# Editing a minibinder against a PepSY domain-containing protein

The target was a PepSY domain-containing protein from Priestia.

Target sequence: MISEKRSLLLKEQAKLLALKEYKGIVKSISLSKILTLPIYIVDILTLNGEEHKVKINAQTGSVLKEKTIPLTKSRAKAYALRQHKGIIESVVLANKQYEIVILGLDGKTHSVKIDAEIDVLAQEERNVQ

Starting binder, 63 residues: SMTLEEFIAILEYILMLYRKNMSELYKDFDDGLISYEEFEEYKGQIFDNYMAVRNRVIREYLQ

A model of the two together, with the target as the first chain:
């Protein structure tokens, strides 16, 4: 289902993206929420009989490679503030890393870098069982 | 030492940053990108940090 709060990729778009990763037949597609991210999980049966799961960020269309998902901007901001107290002046996402500039309690600006990907497999294993 | 004009300018600047950060948080919550528990936690975090910086600026001006 497409959320009206934010436009999600259609299931058909997600299937096409998944088939770029593995050639075959889509057996199923489901929309799941992992760490508040809407994720399409596309099961593909490949031509040689193997089954693969492709995870796709439903908001961006990014294929999630096995062990990671993108960390949201809000969570990255929260992580940065735990590392350095102060007021966020800017957030820039580049090269899968947030650079967050914080005006600190010392009156000086500090740059905090937060990786934009987190481990999905540990979370997925608990949720699938 | 800090002049009155500098003090007022700094207070206005950090209030603007606070409002921007809070507005972005509310939008992320309205968009379903964070849970209610995360929203409440992050809201408190932003407020507490703003107050700490603001109190430091006030202290520096008044000393």
């Amino acid at each position: 289902m497409i959320s009206e709060k934010r436009s999600l990729l259609l299931k058909e778009q997600a299937k096409l993206l998944a088939l770029k990763e593995y050639k075959g037949i889509v057996k199923s597609i489901s929309l799941s929420k992992i760490l508040t991210l809407p994720i399409y999980i596309v099961d593909i049966l490949t031509l040689n009989g193997e089954e693969h799961k492709v995870k796709i960020n439903a908001q961006t269309g990014s294929v999630l490679k096995e062990k990671t998902i993108p960390l949201t901007k809000s969570r990255a901001k929260a992580y940065a503030l735990r590392q350095h107290k102060g007021i966020i002046e800017s957030v820039v996402l580049a090269n899968k890393q947030y650079e967050i500039v914080i005006l600190g309690l010392d009156g000086k600006t500090h740059s905090v870098k937060i990786d934009a990907e987190i481990d999905v497999l540990a979370q997925e294993e608990r949720n699938v069982q | 030492s800090m002049t009155l004009e500098e003090f007022i300018a700094i207070l206005e600047y950090i209030l603007m940053l606070y409002r921007k950060n809070m507005s972005e948080l509310y939008k992320d919550f309205d968009d379903g990108l964070i849970s209610y528990e995360e929203f409440e936690e992050y809201k408190g975090q932003i407020f507490d940090n703003y107050m700490a910086v603001r109190n430091r600026v006030i202290r520096e001006y008044l000393q």

All structures and binding effects described here were computed, and none was measured.

## S to P at position 35, Y to R at position 50

These edits were a large predicted loss for binding against the reference, the best design so far and here the starting binder. Binder S35, in the loop, had made no stable contact, and Y50, on helix 2, had only grazed target I87. The mutant could not be placed reliably, so contacts offered no explanation.

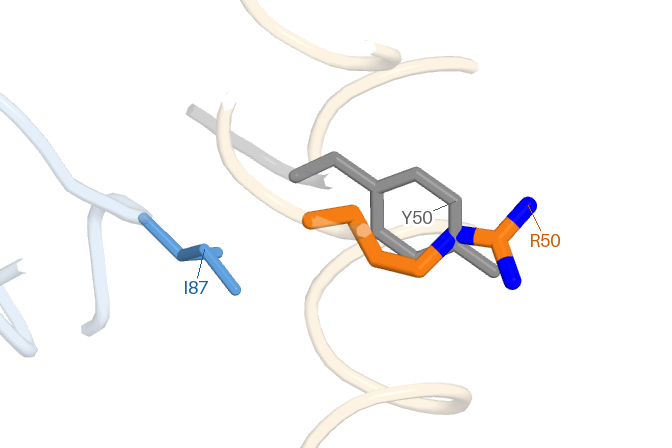
Y to R at position 50 near target I87, with the old side chain gray, the new orange and target residues blue. In every panel, a dashed line is a polar contact in that particular model; the text counts only contacts that most of the models share.

## S to M at position 23, V to Y at position 53

Predicted affinity increased, and this mutant became the reference. On helix 2, V53 had packed against target I87 and L105, while Y53 also reached L103 and G104. The ring probably covered this hydrophobic patch more fully. Position 23, on helix 1, stayed out of contact, though the edits were not tested separately.

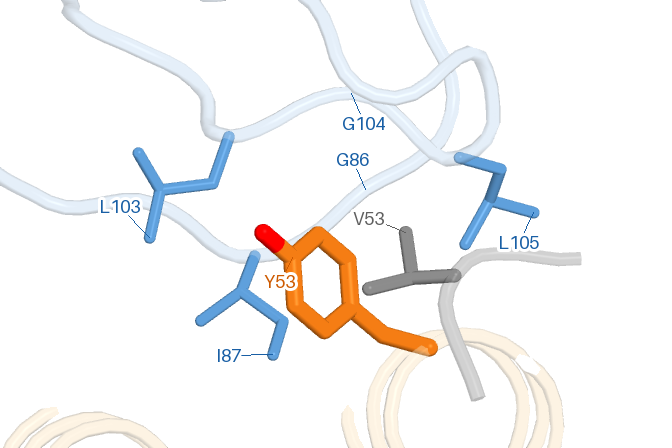
V to Y at position 53, with target I87, L103, G104 and L105.

## I to F at position 14, R to F at position 56

This mutant looked like a far worse binder in the prediction. I14, on helix 1, had rested on target I87, and R56, on helix 2, had hydrogen-bonded to the target's L105 backbone. Phenylalanine's side chain cannot make that bond, but without a trustworthy pose the cause remained open.

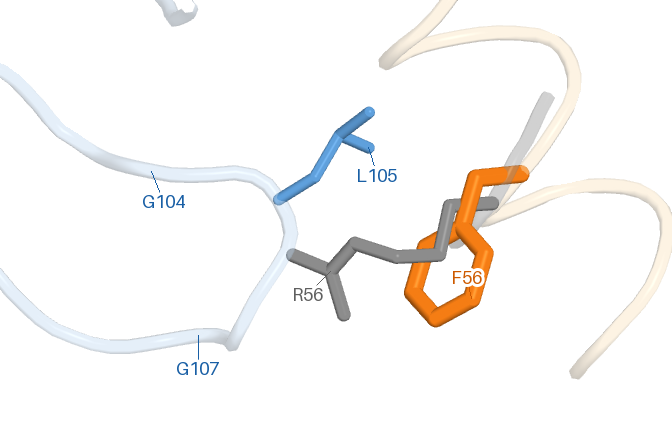
R to F at position 56, with target G104, L105 and G107.

## K to W at position 20, Y to F at position 42

The binder carrying both edits showed a computed gain in affinity and became the reference. K20 had only brushed target E89, whereas W20 lay against I88, E89 and S90. F42 kept the tyrosine's packing on target S74, R75 and A78, and binder N21 gained a hydrogen bond to target K77. The broad indole was a plausible contributor, although neither edit was isolated.

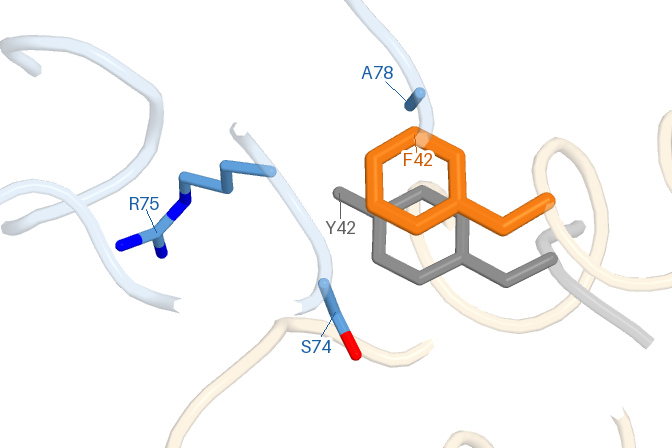
Y to F at position 42, with target S74, R75 and A78.

## Q to Y at position 45, R to S at position 56

With these swapped in, the binder ended up weaker in the model. Q45 had hydrogen-bonded to the target's A78 backbone and packed against L81. Y45 instead leaned on A78 and bonded to R82. S56, probably too short, lost the bond to target L105, so both edits gave up backbone recognition.

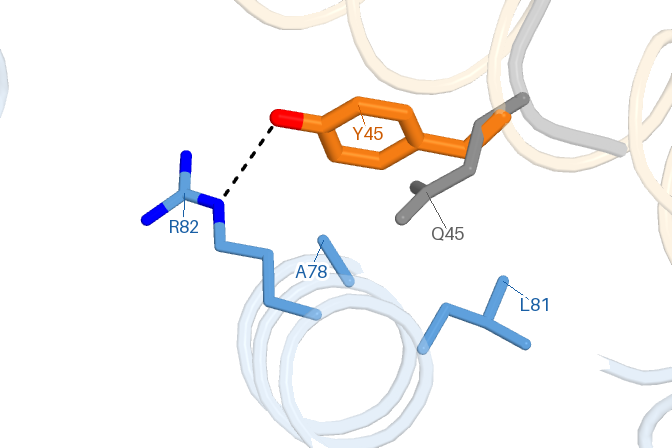
Q to Y at position 45, with target A78, L81 and R82.

## W to E at position 20, Q to Y at position 45

Recognition of the target was predicted to deteriorate. Y45 made the same exchange as before, while E20 lost the tryptophan's packing along target I88 to S90. An acid near target E89 may also have been unwelcome.

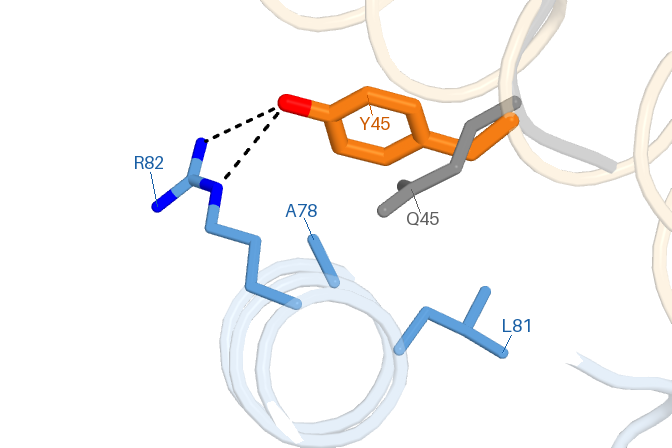
Q to Y at position 45, with target A78, L81 and R82.

## L to W at position 17, N to E at position 21

This pair was a heavy loss for modelled binding. L17 had packed against target I87 and E89; W17 contacted I87 and I88, bonding to the latter's backbone. E21 formed a salt bridge with target K77 but surrendered the asparagine's own bond to the I88 backbone. Binder Y13 also lost target E89, suggesting that the new contacts disturbed their neighbours.

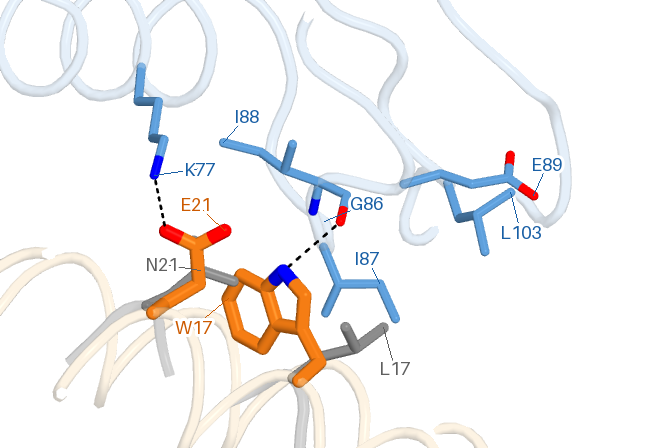
L to W at position 17 and N to E at position 21, with target K77, I87, I88 and E89.

## Y to L at position 13, L to I at position 25

Computed affinity decreased. Y13 had packed against and hydrogen-bonded to target E89, and the shorter, nonpolar L13 did neither. I25 sat more firmly on target S74 than L25 had, but binder D28 lost its bond to that residue's backbone.

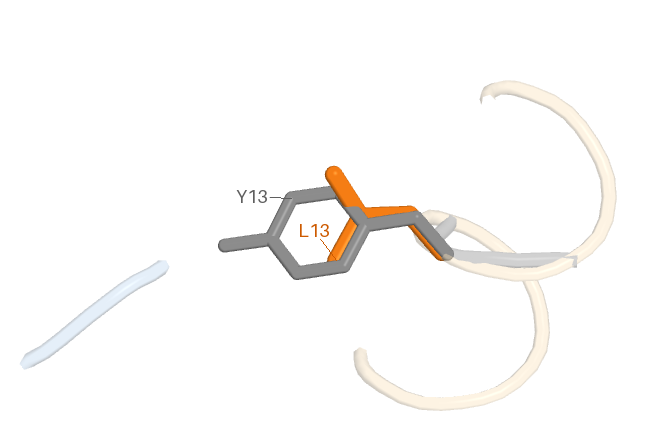
Y to L at position 13, with the old binder overlaid on the new pose and no target residue close enough to draw.

## I to Y at position 10, K to E at position 27

This mutant looked like a better binder in the model and became the reference. On helix 1, Y10 just reached target L103, where I10 had made no stable contact, and position 27 stayed clear of the target. These contacts explained little. Added negative charge may have suited the target's basic helix, which carries K73, R75 and K77.

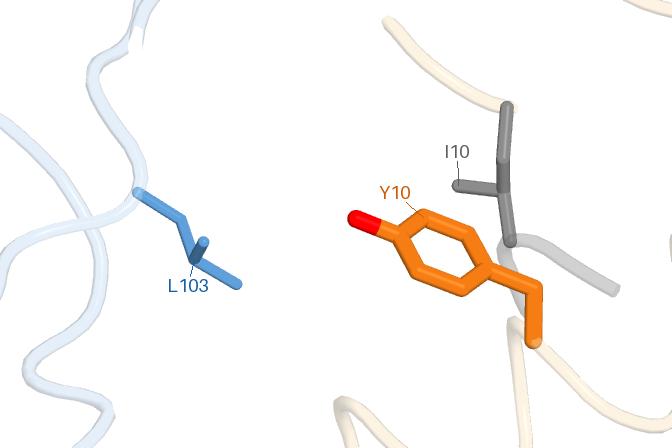
I to Y at position 10, with target L103.

## E to D at position 24, I to P at position 34

The mutant showed a steep loss of predicted affinity. D24 kept the salt bridges to target K73 and K77. In the loop, I34 had packed against target R75, but P34 only skimmed S74, and binder I14, W20 and N21 lost contacts. A shorter acid or a more constrained loop could have altered the fit.

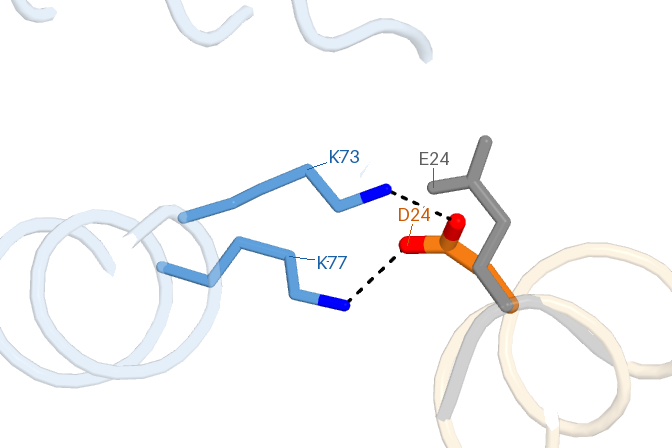
E to D at position 24, with target K73 and K77 and the old binder overlaid on the new pose.

## L to N at position 25, N to D at position 49

These edits left a much weaker binder in the prediction. N25 lost the leucine's faint contact with target S74, and the bond from binder L33's backbone to target R75 disappeared. D49 retained the packing on target K85 and G86 and a bond to the G86 backbone. Local contacts hardly explained so large a drop.

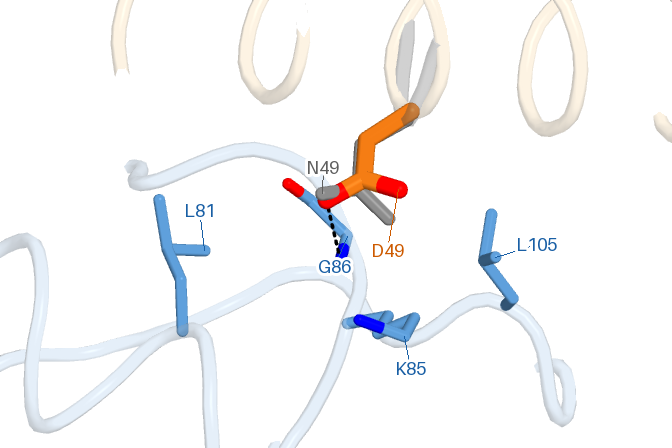
N to D at position 49, with target K85 and G86 and the old binder overlaid on the new pose.

## D to K at position 30, L to K at position 33

Recognition was predicted to continue essentially unaltered, so the reference was kept. Position 30, on helix 1, made no stable contact either way. Loop residue L33 had bonded to target R75 through its backbone, while K33 merely grazed T72 and R75. That bond appeared dispensable, and the neutral result argued against a simple net-charge rule.

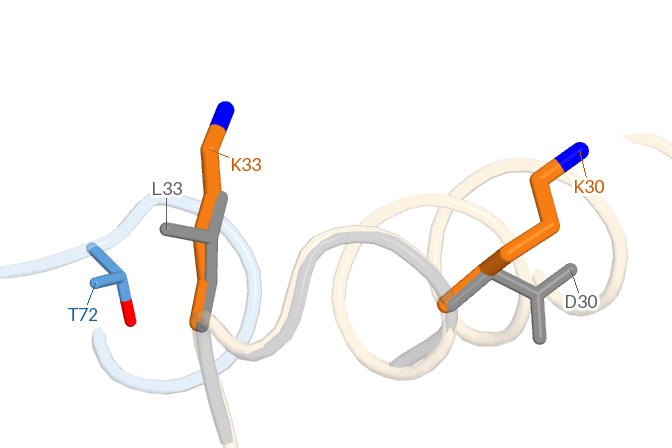
L to K at position 33 and D to K at position 30, with target T72 and the old binder overlaid on the new pose.

## E to R at position 38, Y to E at position 53

Together these were a major predicted loss for binding, and no dependable pose emerged. E38 had packed against target T36 and formed a salt bridge with R75. In the reference pose, R38 would face a like charge and E53 would put an acid on the hydrophobic patch; either could have been damaging.

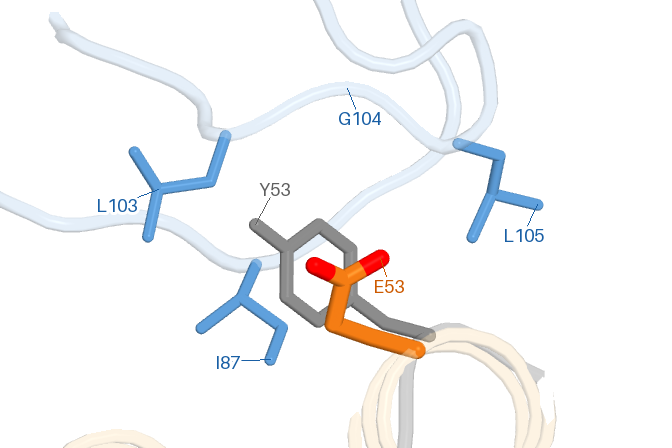
Y to E at position 53, overlaid on the earlier pose, with target I87, L103, G104 and L105.

## E to M at position 41, A to Y at position 52

Modelled affinity fell sharply. Uncharged M41 lost the salt bridge to target R82. Y52 packed against target L105 as alanine had, but binder I14, W20 and L33 lost contacts, hinting that the extra bulk unsettled the interface.

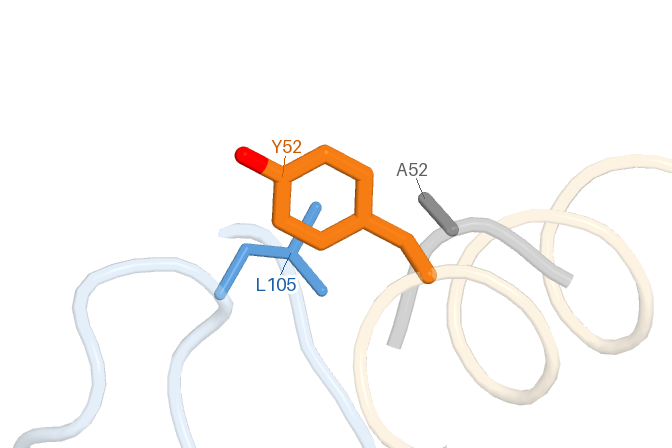
A to Y at position 52, with target L105.

## I to L at position 34, Y to W at position 53

This mutant looked like a worse binder in the prediction. L34 added target S74 to its packing on R75. W53 kept the tyrosine's partners, added target G86 and bonded to the L103 and G104 backbone. Binder Q45 lost its packing on target A78, but the mostly richer contacts did not explain the decline.

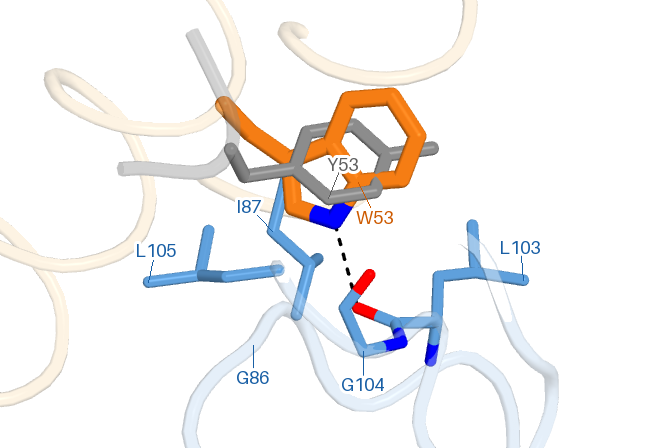
Y to W at position 53, with target G86, I87, L103, G104 and L105.

## L to I at position 33, E to L at position 38

The mutant showed a large computed loss of affinity, and its pose shifted. I33 lost the backbone bond to target R75 and barely reached S74, while L38 lost target T36 and the R75 salt bridge. Since K33 had been tolerated, the missing acid was the likelier cause, though isoleucine's branching could have mattered.

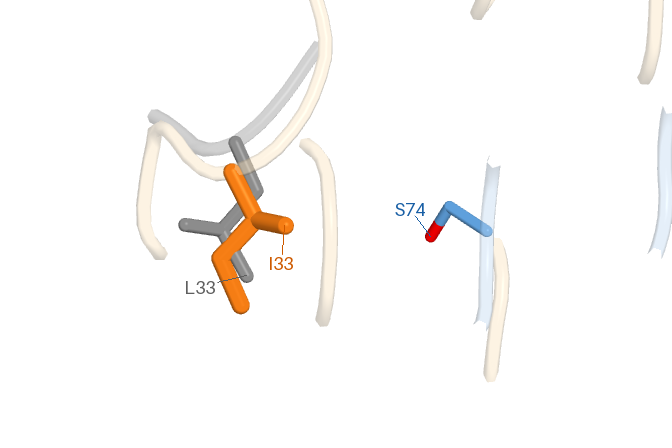
L to I at position 33, with target S74 and the old binder overlaid on the new pose.

## E to Y at position 24, Y to W at position 50

With these rings swapped in, the modelled binder ended up far weaker. Y24 only brushed target K77, forfeiting the salt bridges to K73 and K77, while W50 remained as marginal on target I87 as tyrosine. The pose moved and binder W20 left target E89 and S90, perhaps because a charged anchor was gone.

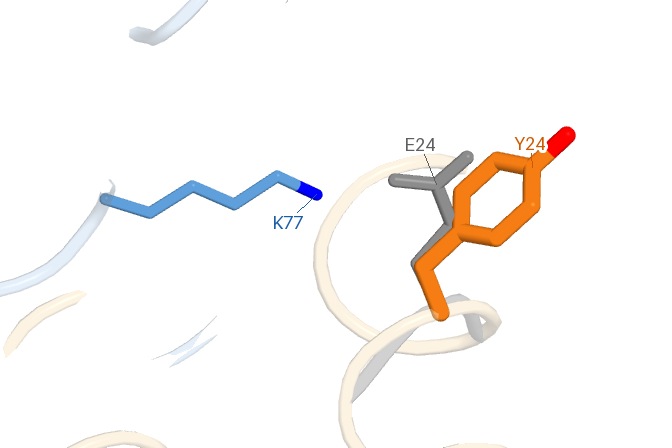
E to Y at position 24, with target K77 and the old binder overlaid on the new pose.

## N to W at position 21, R to S at position 56

Recognition was predicted to deteriorate severely. W21 replaced the hydrogen bonds to target K77 and the I88 backbone with packing on L81, I87 and I88. S56 lost its bond to target L105, and the binder shifted, suggesting that bulk substituted poorly for directional bonds.

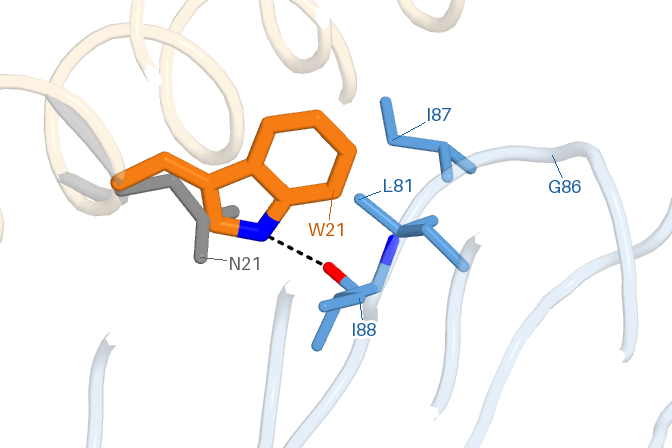
N to W at position 21, with target L81, G86, I87 and I88 and the old binder overlaid on the new pose.

## What the target wanted

The best design carried Y10, W20, M23, E27, F42 and Y53. It was predicted to bind far better than the starting binder, with a confidently modelled interface.

Final sequence: SMTLEEFIAYLEYILMLYRWNMMELYEDFDDGLISYEEFEEFKGQIFDNYMAYRNRVIREYLQ

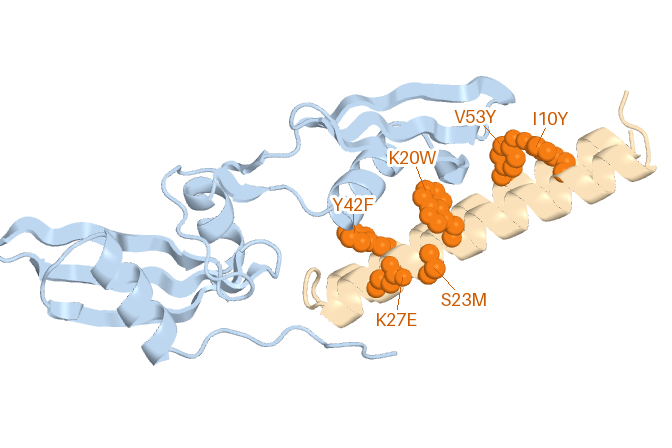
The final complex, with the target pale blue, the binder pale orange and side chains that differ from the start as orange spheres.

Because edits came in pairs, preferences at single positions remained inferences. The predictions favored broad packing on the target's strands: binder Y53 over I87 and L103 to L105, W20 along I88 to S90, aliphatic I14 and L17 on I87, and Y13 bonding to E89. Binder N21, Q45, N49 and R56 supplied polar side chains for the target's backbone at I88, A78, G86 and L105, respectively.

Along the target's basic helix, the predictions favored glutamates at binder positions 24, 38 and 41, facing K73 and K77, R75, and R82, respectively. Binder D28 bonded to target S74, with I34 and F42 packing nearby. They disfavored mutants that removed those acids, gave up the side-chain bonds to the target's backbone, put proline in the loop, or added bulk at positions 14, 17, 21 and 52. Even at position 53, neither an acid nor the larger tryptophan appeared in a mutant that matched the tyrosine design.